# Swapping side chains on a minibinder against a protein adenylyltransferase

The target is a protein adenylyltransferase from Methanocorpusculaceae, and the sequence here may be a single domain of it. Its site combines helices rich in aromatic residues, a strand with backbone available for hydrogen bonding, and neighbouring loops that carry charges.

Target sequence: MSIRQTVLETLEHEYPYLQERFGLVQLRLFGSVSRGEDSEESDIDLLYIFKPEYETYQNLFALHEYLTELFGRKVDLVSEEWSGERFLSVVLQDAVTCSAGGMA

Starting design, an 86-residue minibinder: SREELKRLLEEDLEAGFDEIERIVREHFPDEPEVLEMVREFREALRRGERLPKFPIPAESPEEDEALEDVKYALNHAANVYLRRLR

The two are predicted to dock like this:
């Protein structure tokens, strides 16, 4: 059974804290979980953009630890800024974007 | 291929980076900033320091398979490294 809805609800609830604590400009769910095609072994795939002053290894590690604990499974954090346009055009078709004012 | 790079990074992170650098040298011999960026990223992961800024344009006529593979592999290497620190 897919964890998609649970992950989305958790991210929506947590996003104001994630944005403030980790300096996120953007956070999006993508991959098999975003499509509802996940299995019990699936990672949770997230695209991120940090504010410039938050682009540190320590911050990325802290975010990774927080999300791994929050979801109780492996999380893959993918830099949107390091991603190519072809990759983004594909994954963004099914991605769900977090925002403080609601989901887009 | 991306799958081969992904498996190599998971088995031996340093061997994976050596292969990434080989691909960059082969495909971008006249663009030394690409190799420099990969090496800077590699060192930043080793030191646990600030992540490097990406100097590569987001929308460029250089959107070829090799560059996409390198970007994908760098993202994966970061995740492999993060998992090893846990």
């Amino acid at each position: 059974m897919s964890i998609r809805q649970t992950v989305l609800e958790t991210l929506e609830h947590e996003y104001p804290y994630l944005q403030e604590r980790f300096g996120l400009v953007q956070l999006r769910l993508f991959g098999s979980v975003s499509r509802g095609e996940d299995s019990e072994e699936s990672d949770i795939d997230l695209l991120y953009i940090f504010k410039p002053e938050y682009e540190t290894y320590q911050n990325l590690f802290a975010l990774h630890e927080y999300l791994t604990e929050l979801f109780g499974r492996k999380v893959d954090l993918v830099s949107e800024e390091w991603s190519g346009e072809r990759f983004l055009s594909v994954v963004l078709q099914d991605a769900v974007t977090c925002s403080a004012g609601g989901m887009a | 291929s991306r799958e081969e790079l992904k498996r190599l990074l998971e088995e031996d992170l340093e061997a994976g980076f050596d292969e990434i650098e080989r691909i960059v040298r082969e495909h971008f011999p006249d663009e030394p900033e690409v190799l420099e960026m990969v090496r800077e990223f590699r060192e930043a992961l080793r030191r646990g320091e600030r992540l490097p800024k990406f100097p590569i344009p987001a929308e460029s006529p250089e959107e070829d398979e090799a560059l996409e593979d390198v970007k994908y592999a760098l993202n994966h290497a970061a995740n492999v490294y993060l998992r090893r620190l846990r």

The binder meets this site with helix 3, helix 4 and the loop between them. Every structure and outcome here comes from computation, and no affinity has been measured.

## Helix 4 and the connecting loop

Step 1 sets Leu82Arg against the starting design: the variant is predicted to bind more weakly. On binder helix 4, Leu82 rests against target Tyr57, Leu60, Phe61 and His64. The arginine variant cannot be placed reliably, possibly because a long, charged side chain suits this largely nonpolar patch poorly. Leucine stays.

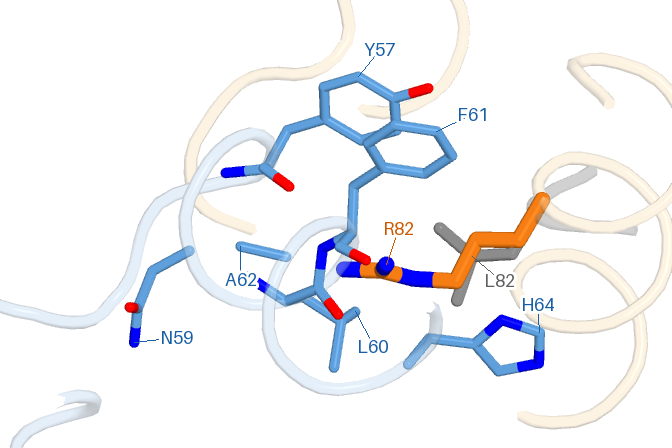
Leu82Arg is overlaid on the earlier pose, with the old side chain in gray, the new one in orange and target residues, including Tyr57, Leu60, Phe61 and His64, in blue. Dashes in these pictures mark polar contacts in a single prediction; the discussion ignores those that don't recur across predictions.

Step 2 evaluates Pro52Ala, and the result is a looser predicted binder than the starting design. Binder Pro52, in the loop, lies against target Trp82, whereas the alanine variant has no dependable pose. Alanine probably gives the indole less surface to touch and leaves the loop more flexible. The swap is dropped.

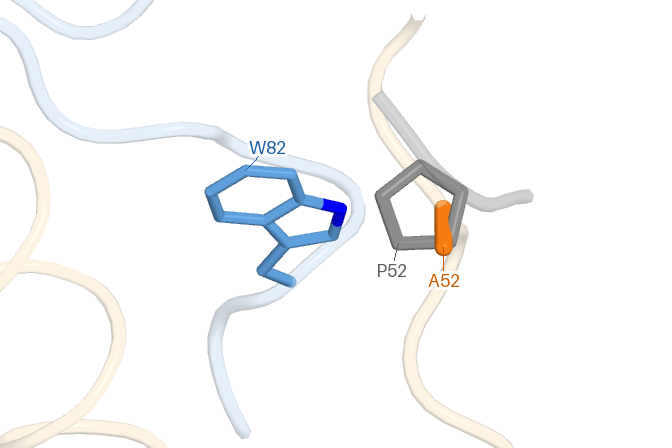
Pro52Ala is shown beside target Trp82.

In step 3, binding is evaluated for Lys53Phe + Asn79Ser, which hurts it in the prediction. Binder Lys53 forms a salt bridge from the loop to target Glu55. On helix 4, Asn79 touches target Asp76 and Leu77 and hydrogen bonds to the latter's backbone. The variant's placement is uncertain, and either the lost charge or serine's shorter reach could be responsible. Neither swap is kept.

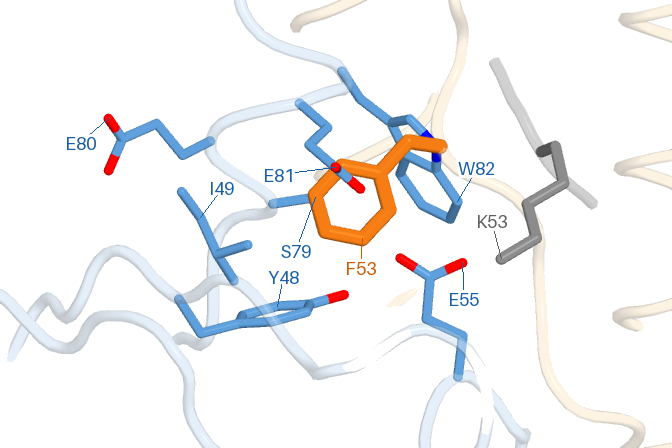
Lys53Phe is overlaid on the earlier pose near target Glu55, Glu81 and Trp82.

Step 4, Leu51Ile + Leu82Val — predicted call: better. In the loop, Ile51 keeps leucine's backbone hydrogen bond to target Glu55 and adds packing against target Phe50, Glu55, Thr56 and Tyr57. The smaller Val82 retains target Phe61 and His64 but lets go of Tyr57 and Leu60. Target Tyr57 also trades binder Tyr81 and Leu85 for Phe41 and Ala44. A snugger fit around that tyrosine may explain the gain, though neither swap can be credited alone. The pair makes the best design so far.

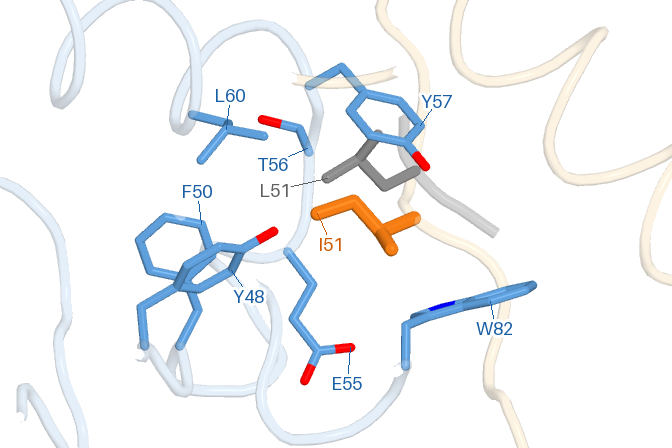
Leu51Ile is shown among target Phe50, Glu55, Thr56 and Tyr57.

With Asn75Leu in place in step 5, the binder is expected to bind far worse than the best design so far. Asn75, on helix 4, sits against target Val78 and hydrogen bonds to the backbone of target Ser79 and Trp82. No convincing complex emerges with leucine, which is similar in size but lacks the amide, so it would probably cover those backbone groups without satisfying them. Asparagine stays.

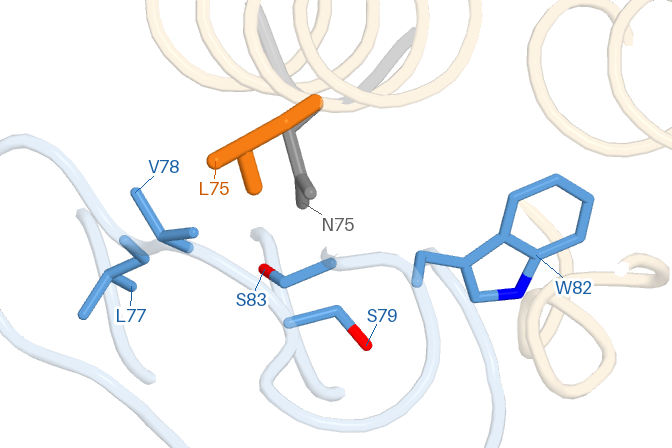
Asn75Leu is overlaid on the earlier pose beside target Val78, Ser79 and Trp82.

Step 6 sets Ile51Thr + Glu68Phe against the best design so far: the variant is predicted to bind far more weakly. Binder Ile51 fits against target Phe50 and Glu55 through Tyr57, while Glu68, on helix 4, hydrogen bonds to the backbone of target Glu85 and Arg86. The variant's binding geometry is unresolved. Threonine offers less nonpolar surface and a phenyl ring cannot replace those hydrogen bonds, so either may contribute. Both are discarded.

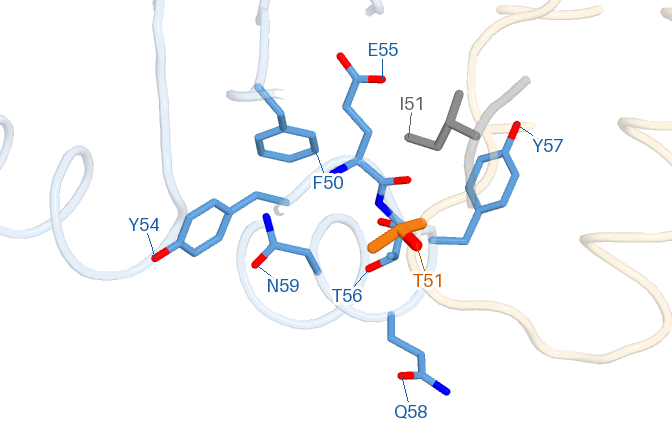
Ile51Thr is overlaid on the earlier pose near target Phe50, Glu55, Thr56 and Tyr57.

Step 7 evaluates Ala78Pro, and the result is a tighter predicted binder than the best design so far. Binder Ala78 only grazes target Tyr57 and Leu60, whereas Pro78 packs against both. Binder Pro52 also reaches target Tyr57, although some polar contacts along and just beyond helix 4 disappear. Proline usually strains a helix, but here its ring seems to fill a nonpolar gap well enough to repay that cost. The swap is carried forward.

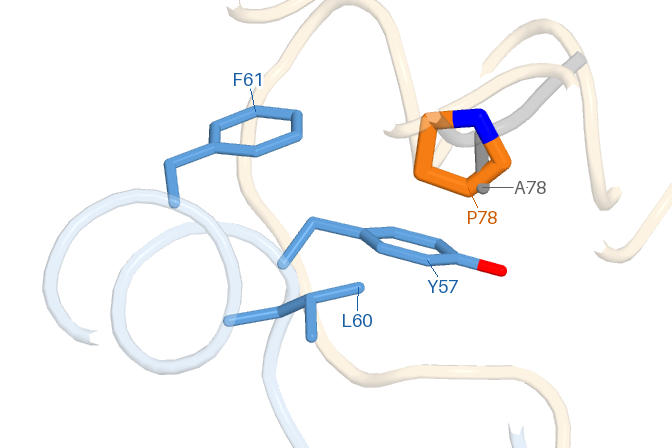
Ala78Pro is shown facing target Tyr57, Leu60 and Phe61.

In step 8, binding is evaluated for Gly48Met + Glu49Ile + Glu68Asn + Asn79Met, which hurts it badly in the prediction. Binder Gly48 and Glu49 pair backbone to backbone with target Gln58 and Tyr57. Binder Glu68 touches target Gly84, and Asn79 bonds to the backbone of target Leu77. The variant has no trustworthy placement. Losing glycine's flexibility or the amide at position 79 could matter, but the four effects cannot be separated. None of the swaps is kept.

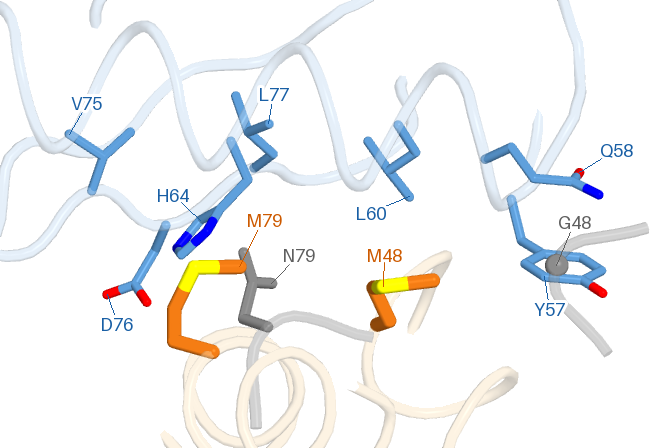
Asn79Met and Gly48Met are shown with target Tyr57, Gln58, Asp76 and Leu77.

## The charged ends of helix 4

Step 9, Glu65Asp — predicted call: about the same. Binder Glu65, early in helix 4, only brushes target Arg86, while Asp65 forms a salt bridge with it. Meanwhile, binder Glu68 loses contact with target Gly84. The changes may offset each other, or a bridge at the rim may be worth little. The best design so far keeps glutamate.

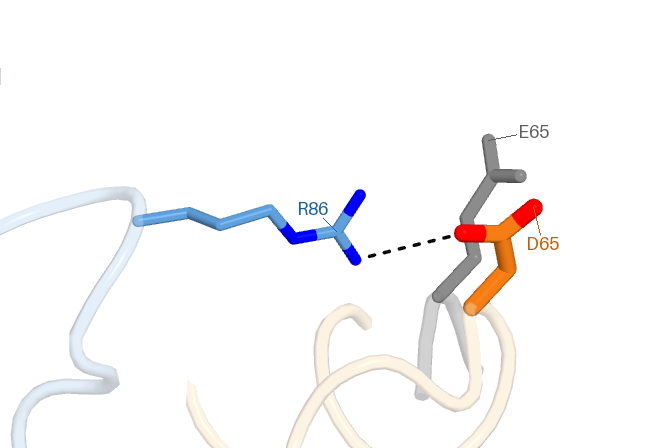
Glu65Asp is shown beside target Arg86.

With Arg83Met in place in step 10, the binder is expected to bind far worse. At the other end of helix 4, Arg83 forms a salt bridge with target Asp76, hydrogen bonds to the backbone of target Val75, and lies along target Lys74 despite their like charges. The methionine variant finds no clear binding position. This suggests that arginine's polar contacts outweigh the nearby repulsion, and Arg83 stays.

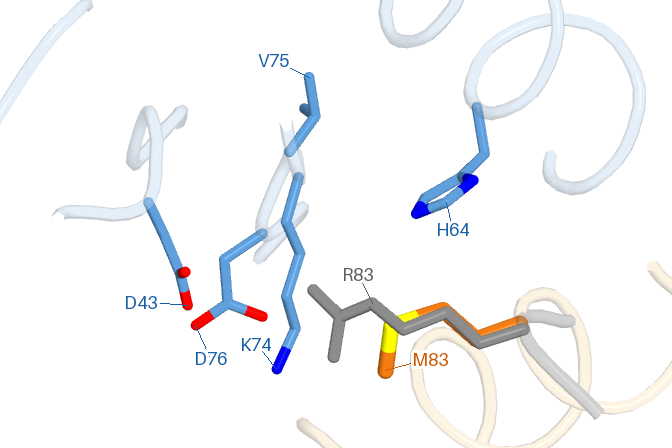
Arg83Met is shown near target Asp43, Lys74, Val75 and Asp76.

## Around target Tyr57

Step 11 sets Ile51Pro against the best design so far: the variant is predicted to bind far more weakly. Binder Pro51 still touches target Tyr57, but loses isoleucine's packing against target Glu55 and Thr56 and its backbone bond to Glu55. The backbone bond between binder Gly48 and target Gln58 goes too. Proline has no amide hydrogen to donate and restricts the backbone, which plausibly unseats the loop. A new salt bridge from binder Lys6 to target Asp76 does not compensate, and isoleucine stays.

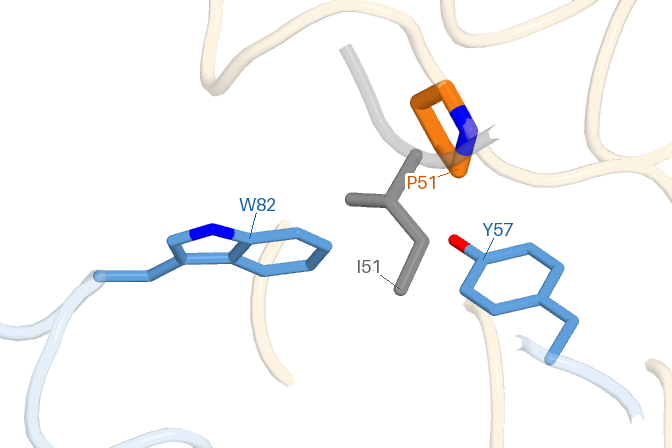
Ile51Pro is shown with target Tyr57 and Trp82, with the old binder overlaid on the new pose.

Step 12 evaluates Leu45Ile, and the result is a tighter predicted binder than the best design so far. On helix 3, Leu45 touches target Tyr57 and Phe61, while Ile45 touches only Tyr57. Elsewhere, binder Asn79 gains contact with target His64 and binder Arg86 with target Glu65, while binder Pro52 and Leu74 lose contacts with target Trp82. This exchange does not clearly explain the gain. Ile45 is carried forward.

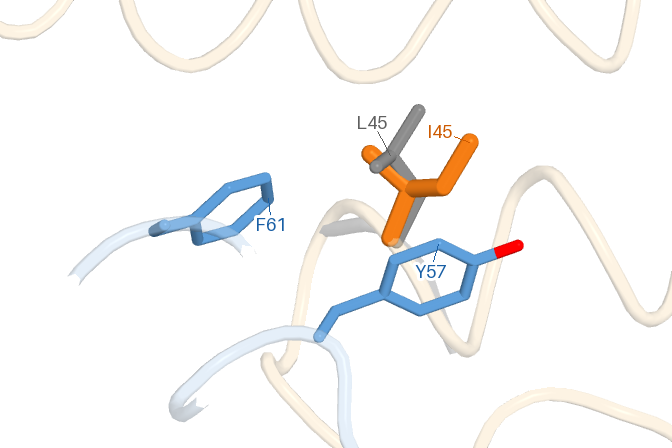
Leu45Ile is shown beside target Tyr57 and Phe61.

## The polar rim and the surroundings of target Trp82

In step 13, binding is evaluated for Lys53Glu + Arg83Gln, which hurts it severely in the prediction. Binder Lys53 now only skims target Trp82, while Arg83 still holds target Val75 and Asp76. No reliable complex is found for the variant. Both swaps make the binder more negative near acidic target residues, Glu55 and Asp76, which may be unfavorable. Both are dropped.

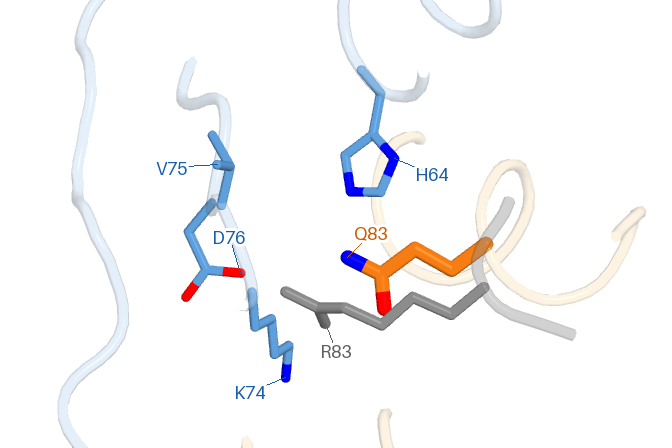
Arg83Gln, one swap of the pair, is shown with target His64, Lys74, Val75 and Asp76.

Step 14, Glu65Asp again, now alongside Ile45 — predicted call: worse. Neither glutamate nor aspartate at binder position 65 holds a lasting target contact here, and the distant contact between binder Arg86 and target Glu65 is lost. The local contacts do not explain the result. Glutamate stays.

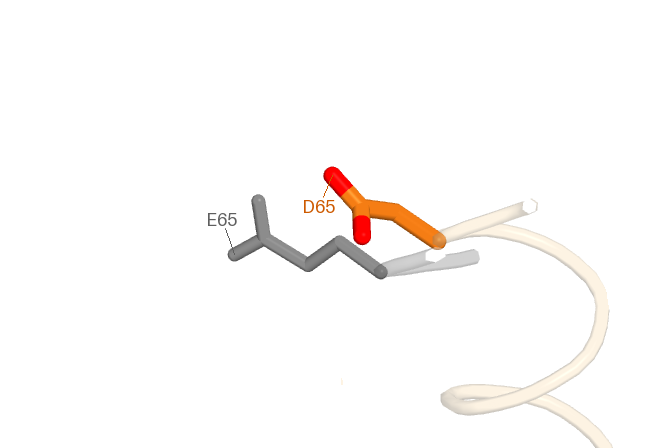
Glu65Asp is shown with no target residue close enough to draw.

With Arg83Gln alone in step 15, the binder is expected to bind worse. Gln83 makes only glancing contact with target His64, Lys74 and Val75, losing arginine's salt bridge and backbone bond. Binder His76 and Asn79 pick up hydrogen bonds to target Asp76, apparently an incomplete substitute. The drop is smaller than in step 13, which suggests that Lys53Glu adds harm there. Arginine stays.

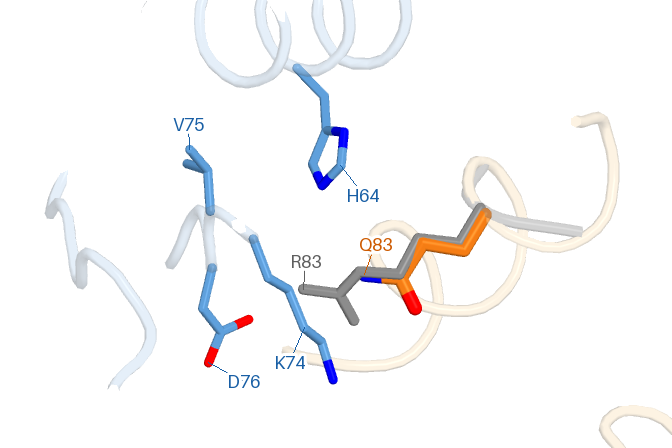
Arg83Gln alone is shown with target His64, Lys74, Val75 and Asp76.

Step 16 sets Phe41His + Phe54Tyr + Glu59Leu + Glu65Asp against the best design so far: the variant is predicted to bind more tightly. On helix 3, His41 replaces phenylalanine's packing against target Tyr57 with a hydrogen bond and still touches target Trp82. In the loop, Tyr54 keeps the contact with that tryptophan, and position 59 has no lasting partner before or after. Binder Asp65 gains a salt bridge to target Arg86, and binder Glu68 bonds to that arginine's backbone. The added polar contacts may account for the gain, but no single swap can claim it. All four are kept.

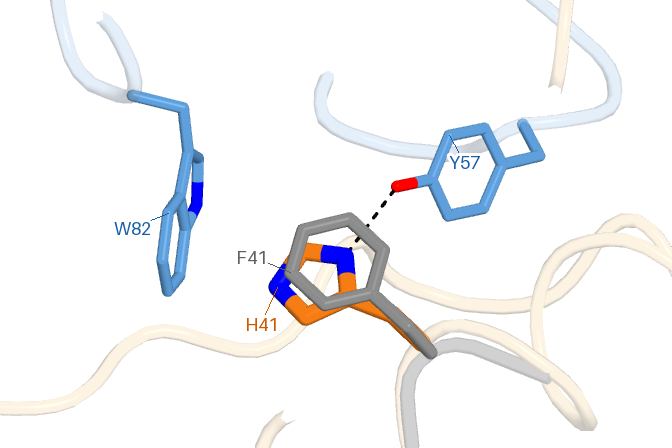
Phe41His is shown with target Tyr57 and Trp82.

## The interface as a whole

The best design overall comes from step 16 and is predicted to bind far better than the start. It carries Phe41His + Leu45Ile + Leu51Ile + Phe54Tyr + Glu59Leu + Glu65Asp + Ala78Pro + Leu82Val.

Final design: SREELKRLLEEDLEAGFDEIERIVREHFPDEPEVLEMVREHREAIRRGERIPKYPIPALSPEEDDALEDVKYALNHAPNVYVRRLR

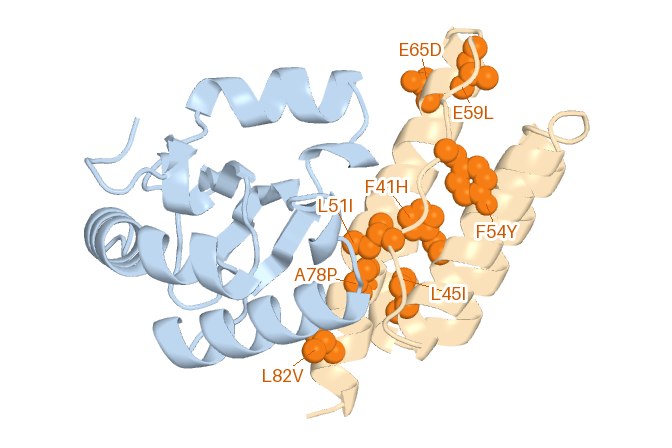
The whole final complex is shown with the target in pale blue, the binder in pale orange and the side chains that differ from the start as orange spheres.

The predictions favor compact nonpolar side chains around target Tyr57, Leu60 and Phe61. Binder Ile45 and Pro78 each help alone, and Ile51 and Val82 help as a pair. Target Trp82 is met by rings at binder positions 41 and 54, and proline is preferred to alanine at 52.

Along the target's strand, the predictions favor side chains that hydrogen bond to backbone: binder Asn75, Arg83 with its additional salt bridge to target Asp76, and probably Asn79, which is never changed alone. Acidic residues at binder positions 65 and 68 suit the area around target Arg86, although Asp65 brings no predicted gain by itself.

The predictions disfavor arginine at binder position 82, proline at 51, where the loop pairs with the target's backbone, and probably glutamate at 53. They also argue against trading the amide of Asn75 for a hydrocarbon or giving up the charge of Arg83.